Interviewer: What is the target, and where is the site?

Designer: It is the regulatory protein RecX from a Gammaproteobacteria bacterium. The site is mostly helical, with hydrophobic residues and many arginines. All structures and binding outcomes here are computed, not measured.

Interviewer: The target's sequence is: MAAKPDTKIRDCIMRILARREHGVSEVRQKLAQRGFDKDRADHIIALFQKEDLISDARFAAAYVRSRRQRGYGPRHIEQTLSSKHVQAEDVVVALESFSDWANLALQTRTRRFGEALPIDFKEKSKQMRFLQQRGFSHDHIRFAMAEND

The starting antibody Fv, numbered sequentially along each chain, is: VH: DVQLQESGPSLVKPSQTLSLTCSVTGDTKSIIFWSWIRKFPGNRLEYMGYVAPFDVTYYNPSLKSRISITRDTSKNQYYLDLNSVTTEDTATYYCANARLEYWGQGTLVTVSA VL: DIVLTQSPATLSVTPGNSVSLSCRASQSVDENLHWYQQKSHESPRLLIKAAVDRASGIPSRFSGSGSGTDFTLSINSVETEDFGMYFCQQVEEPPSTFGGGTKLEIK

This is the structural model for those sequences.
Amino acid sequence: MAAKPDTKIRDCIMRILARREHGVSEVRQKLAQRGFDKDRADHIIALFQKEDLISDARFAAAYVRSRRQRGYGPRHIEQTLSSKHVQAEDVVVALESFSDWANLALQTRTRRFGEALPIDFKEKSKQMRFLQQRGFSHDHIRFAMAEND
Amino acid sequence: DVQLQESGPSLVKPSQTLSLTCSVTGDTKSIIFWSWIRKFPGNRLEYMGYVAPFDVTYYNPSLKSRISITRDTSKNQYYLDLNSVTTEDTATYYCANARLEYWGQGTLVTVSA
Amino acid sequence: DIVLTQSPATLSVTPGNSVSLSCRASQSVDENLHWYQQKSHESPRLLIKAAVDRASGIPSRFSGSGSGTDFTLSINSVETEDFGMYFCQQVEEPPSTFGGGTKLEIK
Repeated sequence: MAAKPDTKIRDCIMRILARREHGVSEVRQKLAQRGFDKDRADHIIALFQKEDLISDARFAAAYVRSRRQRGYGPRHIEQTLSSKHVQAEDVVVALESFSDWANLALQTRTRRFGEALPIDFKEKSKQMRFLQQRGFSHDHIRFAMAEND
Repeated sequence: DVQLQESGPSLVKPSQTLSLTCSVTGDTKSIIFWSWIRKFPGNRLEYMGYVAPFDVTYYNPSLKSRISITRDTSKNQYYLDLNSVTTEDTATYYCANARLEYWGQGTLVTVSA
Repeated sequence: DIVLTQSPATLSVTPGNSVSLSCRASQSVDENLHWYQQKSHESPRLLIKAAVDRASGIPSRFSGSGSGTDFTLSINSVETEDFGMYFCQQVEEPPSTFGGGTKLEIK
């Protein structure tokens, strides 16, 4: 039977996972913030990974779905997943599950600025910078700005 | 494709134990946590608790001394026991996964003398 | 416990019009708020998770917004199938709690 600290770690992880999918690094960070011993926390996390209760692949897929609905592009999502130590293979699979990034960029622009295309250079540059900060590629931004090339 | 179905008595006398079963069929690999929720007359919802792997349980403090949630993973069944019921426990009882993405159809339990 | 206050209690609308439903938390729940629909004689159905993320199969006329203490569920161009009860739920701090509901009914 696990020691009393291990039981509290398990309870905490279950509460975390009940809210949403989490990546390994997210769980580790939350346990550290609550003052749990690192070695015991890592042990319990490994048990949860072995039982497929924690999965970076599922986390990446859920994260992509959530962030695209909020109007973020693939460059932003990839950068954030990488900073959360999700393996590149899982990031690629998750991003490739959605293919309509150009249209998402258009929708994101329209939601923020309205359907009308910008007339002057200053406004056009403002909208392009917004989409770039949201993590859309140059090709996605050109599509969203209705540029003919 | 996951289906949850509650079963158990529709009428329980005060002071007795309410016992319900949740049976899960279909693709159960996405079900990690098994929760019970009840809806009182007047549309008030209460999260009762869950059971999870490693025998981890959570119970709403309002029910702590009266509630037990258990499982039999070989049967894909989850159980609710609520002790010492009163008429105030009359409600529709639902089982659901912890993230409440899949819900059973619900079963009305009336507590009456 | 975190109290969720939903308003209005009842909202009458003509199909085709748009509505907004409010959920206010007694303390911050960050983005850990969900929305459910429950029609007569049916089980609750998850609509929106994490304040803004539509659940699988939910039409785009449903949208969520907000964070912290103030949350909104919006329904653009209400359809006859949308009438029923709507509940918010916080999952930030145990015990998880629900709002009292908003009844959406035909005007």

With light-chain A50D and D53S, does it still hold the target as well?

Designer: No, it is predicted to hold less well. Light-chain Ala50 only grazes target Arg70, but light-chain Asp53 forms a salt bridge with it and hydrogen-bonds to target Ser66. The mutant has no reliable pose, so losing those bonds is only a plausible cause.

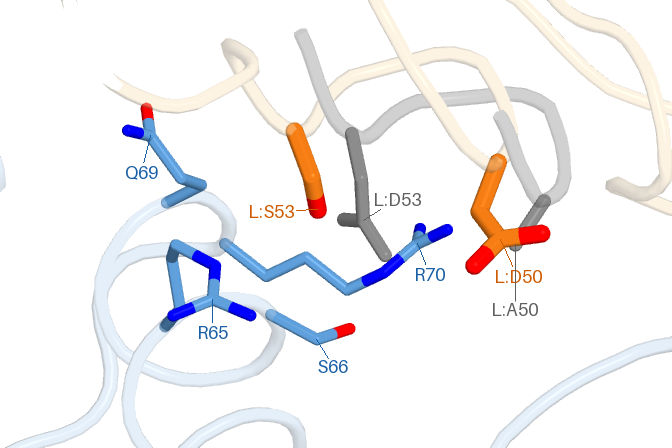
Light-chain A50D and D53S near target Ser66 and Arg70, with old side chains gray, new ones orange and target residues blue. Throughout, dashed lines are the polar contacts of just the one model drawn; the text follows the consensus of the predictions, so the two can differ.

Interviewer: Could light-chain E31Q boost binding?

Designer: No, predicted binding falls. Glutamate's salt bridge with target Arg70 becomes a faint touch, and heavy-chain Phe33 loses contact with target Leu17. Glutamine is similar in size but neutral, so the charge probably matters.

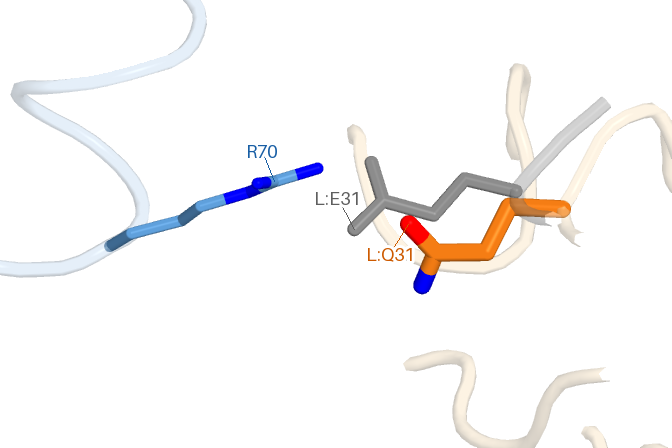
Light-chain E31Q beside target Arg70.

Interviewer: Should light-chain D53S alone be avoided?

Designer: Yes, modelled binding drops. The pose is uncertain, but serine cannot form a salt bridge, suggesting that target Arg70 favors this second acidic partner too.

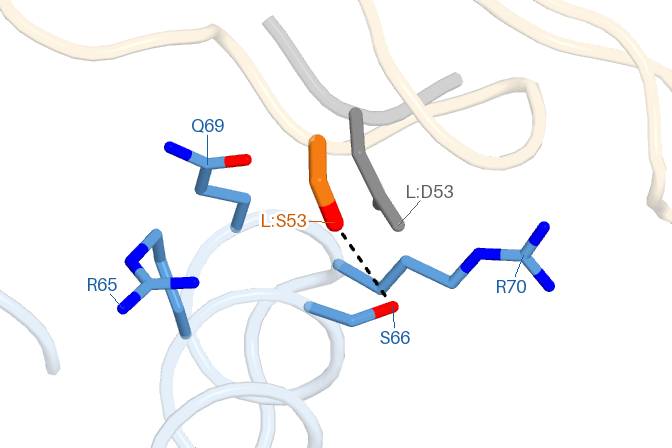
Light-chain D53S near target Ser66 and Arg70.

Interviewer: Heavy-chain Y50H with light-chain A50S: stronger or weaker?

Designer: Weaker, in the prediction. The tyrosine brushes target Met14 and Arg15, and the alanine brushes target Arg70. These slight contacts don't explain the drop, and the mutant cannot be placed reliably.

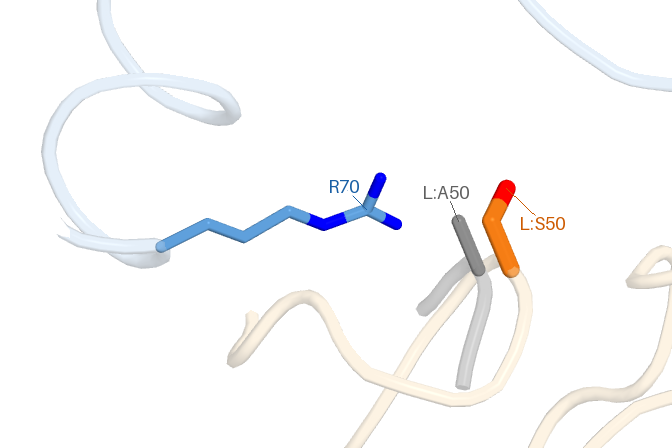
Light-chain A50S beside target Arg70.

Interviewer: Where does heavy-chain V56L with light-chain D53E stand against the baseline, our best design so far?

Designer: Far behind in predicted binding, with no dependable pose. The valine rests against target Met14, while the aspartate engages target Ser66 and Arg70. Both changes keep the chemistry but add length, so either position may need an exact fit.

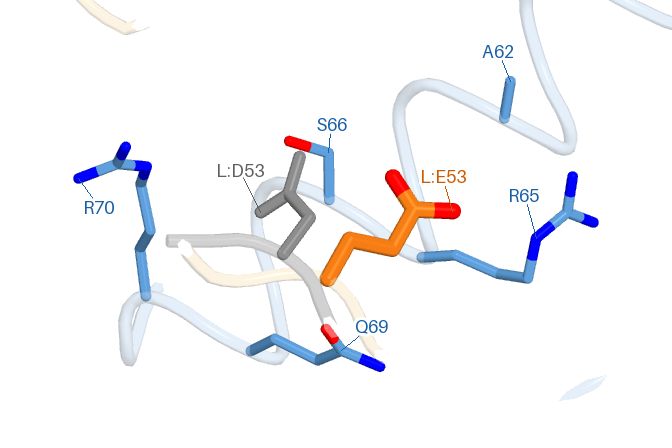
Light-chain D53E near target Arg65, Ser66 and Arg70.

Interviewer: Does the mutant with heavy-chain R99M and light-chain H34V hold on as well?

Designer: No, its expected hold is far weaker. Heavy-chain Arg99 forms a salt bridge with target Glu21 and hydrogen-bonds to the target backbone at Leu17 and Arg20, whereas light-chain His34 merely skims target Arg19. Methionine cannot supply those bonds, making it the likelier cause, though the changes aren't separated and the pose is unresolved.

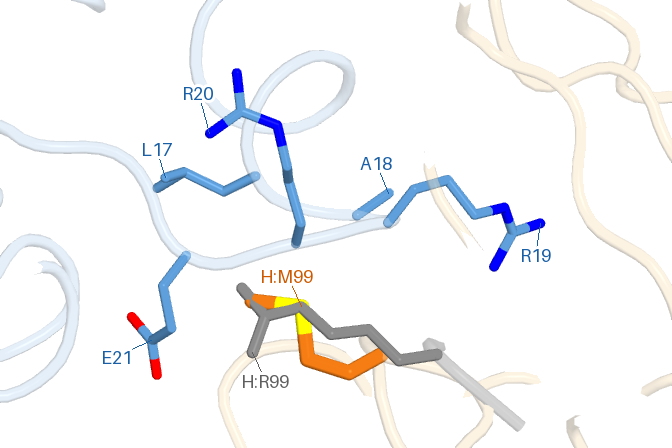
Heavy-chain R99M near target Leu17, Arg20 and Glu21.

Interviewer: Might heavy-chain P53Y improve binding?

Designer: No, computed binding stays about level, so proline remains. Tyrosine keeps the contact with target Leu53 and trades target Met14 for packing and a hydrogen bond with target Glu51. Losses elsewhere may offset that: heavy-chain Arg99's packing against target Glu21, and light-chain Val91's backbone bond to target Arg19.

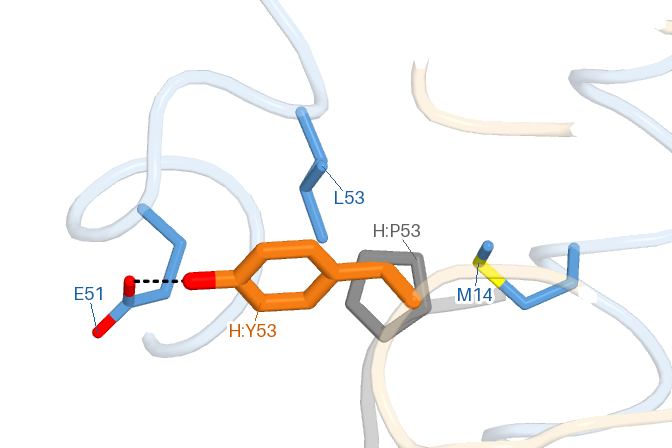
Heavy-chain P53Y near target Met14, Glu51 and Leu53.

Interviewer: Should we avoid light-chain R54L with P94A?

Designer: Yes, predicted binding declines. Leucine keeps the backbone bond to target Gln69, but alanine loses proline's faint touch on target Arg15. Heavy-chain Phe33 also leaves target Leu17, while a possible repulsion between light-chain Lys49 and target Arg65 disappears. Neither change can be singled out.

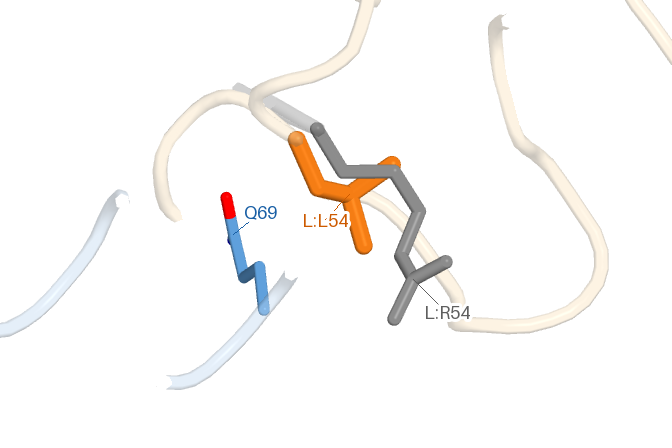
Light-chain R54L beside target Gln69.

Interviewer: Is binding stronger or weaker with heavy-chain F33M and R99D?

Designer: Much weaker, as modelled, with no trustworthy pose. The phenylalanine lies against target Met14 and Leu17, and the arginine pairs with target Glu21. Aspartate could turn that attraction into repulsion, although the pair doesn't isolate it.

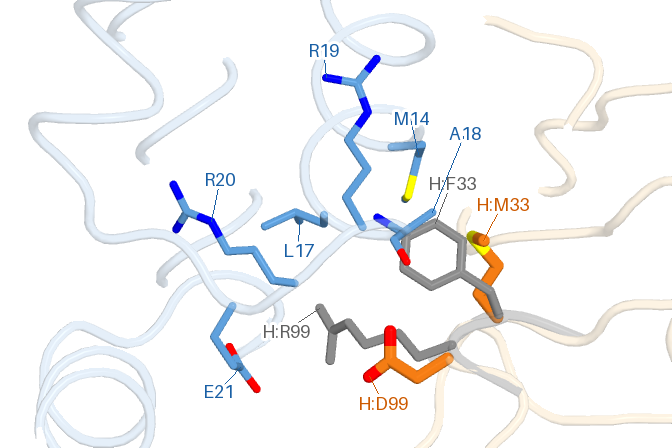
Heavy-chain F33M and R99D, laid onto the baseline's pose, near target Met14, Leu17 and Glu21.

Interviewer: Where do light-chain A55V and S56E leave us?

Designer: Ahead in predicted binding, and both enter the baseline. Neither position touches the target steadily, before or after, so their contacts don't explain the gain. Extra negative charge may suit the arginine-rich site.

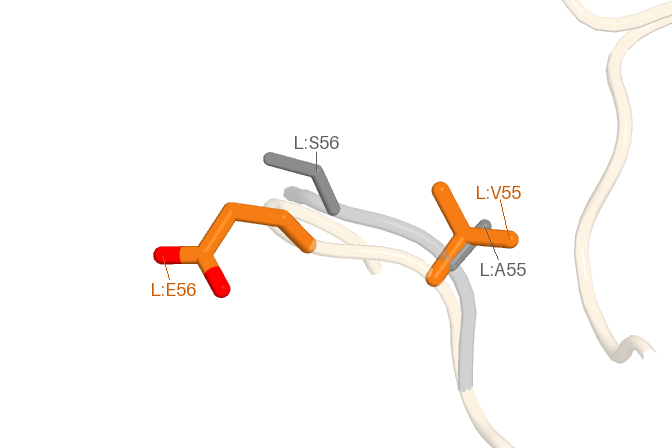
Light-chain A55V and S56E, with no target residue close enough to draw.

Interviewer: Does light-chain A50Y keep that hold?

Designer: No, the modelled hold weakens. The alanine's backbone now bonds to target Arg70. Tyrosine keeps this and adds bonds to the target backbone at Arg19 and Arg20. But heavy-chain Phe54 loses packing against target Glu51 and Leu53, as does heavy-chain Arg99 against target Glu21. The ring may nudge the heavy chain out of place.

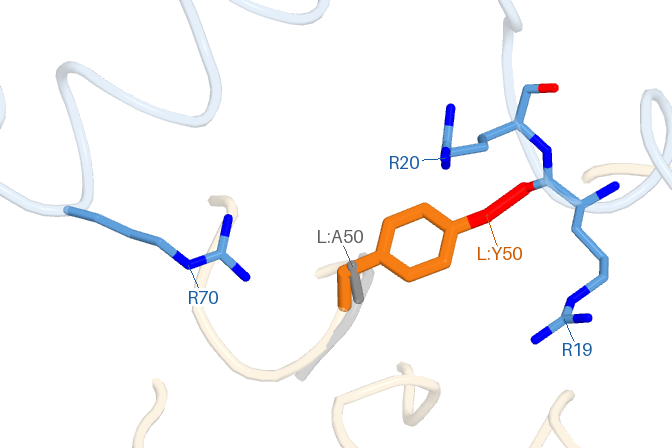
Light-chain A50Y near target Arg19, Arg20 and Arg70.

Interviewer: Could heavy-chain A52Y strengthen binding?

Designer: No, predicted binding falls sharply. Alanine sits against target Met14, probably with no room for a ring, though the mutant gives no reliable pose to confirm that.

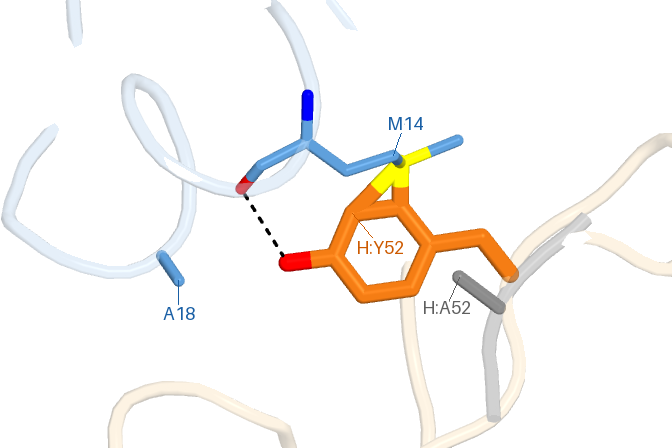
Heavy-chain A52Y near target Met14 and Ala18.

Interviewer: Is light-chain V52M one to avoid?

Designer: No, it raises computed binding and joins the baseline. Both side chains pack against target Arg70, but flexible methionine may follow the arginine's long stem better. Light-chain Arg54 also gains a backbone bond to target Arg65.

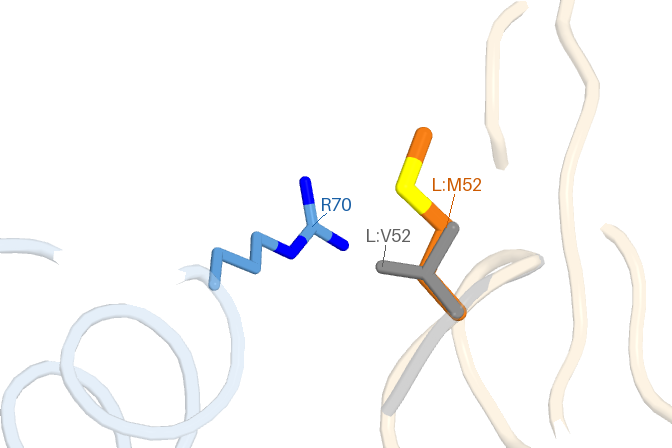
Light-chain V52M beside target Arg70.

Interviewer: Heavy-chain A98I with light-chain H34W: stronger or weaker?

Designer: Neither; predicted binding is about equal, so they aren't kept. Isoleucine turns a faint touch on target Ala18 into real packing, while tryptophan, like histidine, hardly reaches target Arg19.

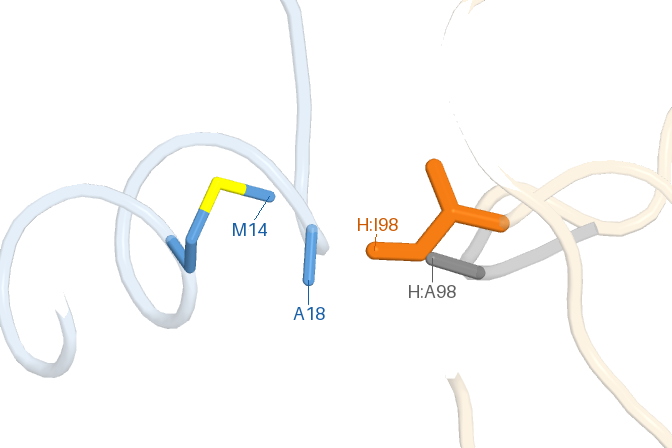
Heavy-chain A98I near target Met14 and Ala18.

Interviewer: How does light-chain A50I compare with the baseline?

Designer: About level in the prediction, so alanine stays. The bond to target Arg70 persists, presumably because it uses the binder's backbone, and the larger side chain adds no contact.

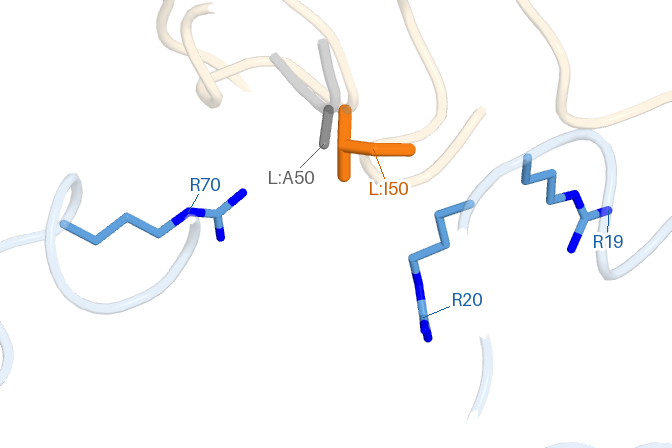
Light-chain A50I near target Arg19, Arg20 and Arg70.

Interviewer: With heavy-chain F54Y and light-chain R54Y, is the hold as good?

Designer: No, it is predicted to be far weaker. Heavy-chain Phe54 nestles among target Arg10, Leu47, Phe48, Glu51 and Leu53. Tyrosine there keeps only target Arg10 and Phe48, perhaps because its hydroxyl fits poorly, and heavy-chain Val56 loses target Arg10. The light-chain tyrosine keeps the backbone bond to target Gln69 but loses the one to target Arg65. Either change could contribute.

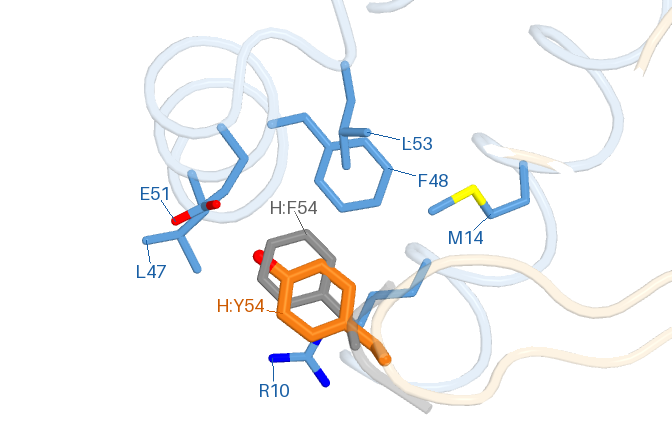
Heavy-chain F54Y near target Arg10, Leu47, Phe48, Glu51 and Leu53.

Interviewer: Could heavy-chain F33M with A98L boost binding?

Designer: Yes, predicted binding rises, and both are kept. Methionine retains target Met14 and adds target Leu53, while leucine packs against target Met14 and Ala18, where alanine only grazed the latter. Together they probably fill this hydrophobic patch better, although light-chain Arg54 loses its bond to target Arg65. That also suggests R99D drove the earlier drop involving F33M.

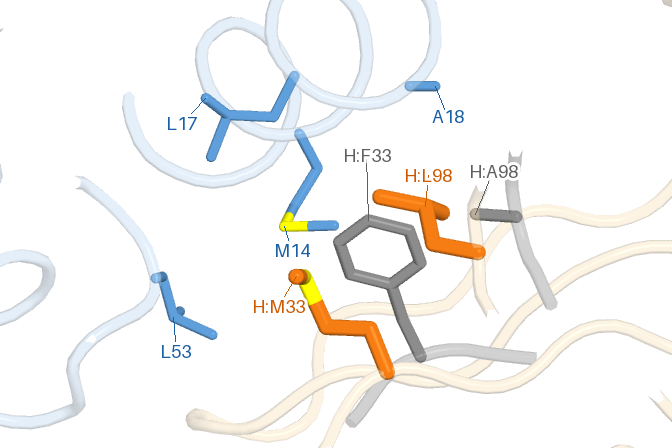
Heavy-chain F33M and A98L near target Met14, Ala18 and Leu53.

Interviewer: Which design is best overall?

Designer: The one with heavy-chain F33M and A98L plus light-chain V52M, A55V and S56E. It is predicted to bind far better than the start, with a confidently modelled interface.

Its sequence is: VH: DVQLQESGPSLVKPSQTLSLTCSVTGDTKSIIMWSWIRKFPGNRLEYMGYVAPFDVTYYNPSLKSRISITRDTSKNQYYLDLNSVTTEDTATYYCANLRLEYWGQGTLVTVSA VL: DIVLTQSPATLSVTPGNSVSLSCRASQSVDENLHWYQQKSHESPRLLIKAAMDRVEGIPSRFSGSGSGTDFTLSINSVETEDFGMYFCQQVEEPPSTFGGGTKLEIK

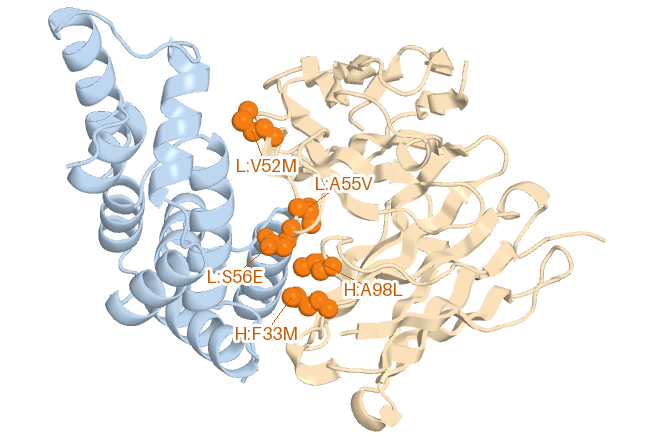
The final complex, with the target pale blue, the binder pale orange and changed side chains as orange spheres.

Interviewer: What does this target want from a binder?

Designer: The predictions favor close hydrophobic packing around target Met14, Ala18 and Leu53, from heavy-chain Met33 and Leu98 together, with small Ala52, aromatic Phe54 and compact Val56 on the same chain.

They also favor matched charges: heavy-chain Arg99 for target Glu21, and light-chain Glu31 and Asp53 for target Arg70, with light-chain Met52 packed alongside. Light-chain Val91 and Glu92 engage target Arg19, though no mutant tests them. Light-chain Val55 and Glu56 help as a pair without steady contact.

They argue against removing those salt bridges or putting tyrosine in place of heavy-chain Ala52 or light-chain Ala50. New hydrogen bonds may not pay when packing is lost elsewhere.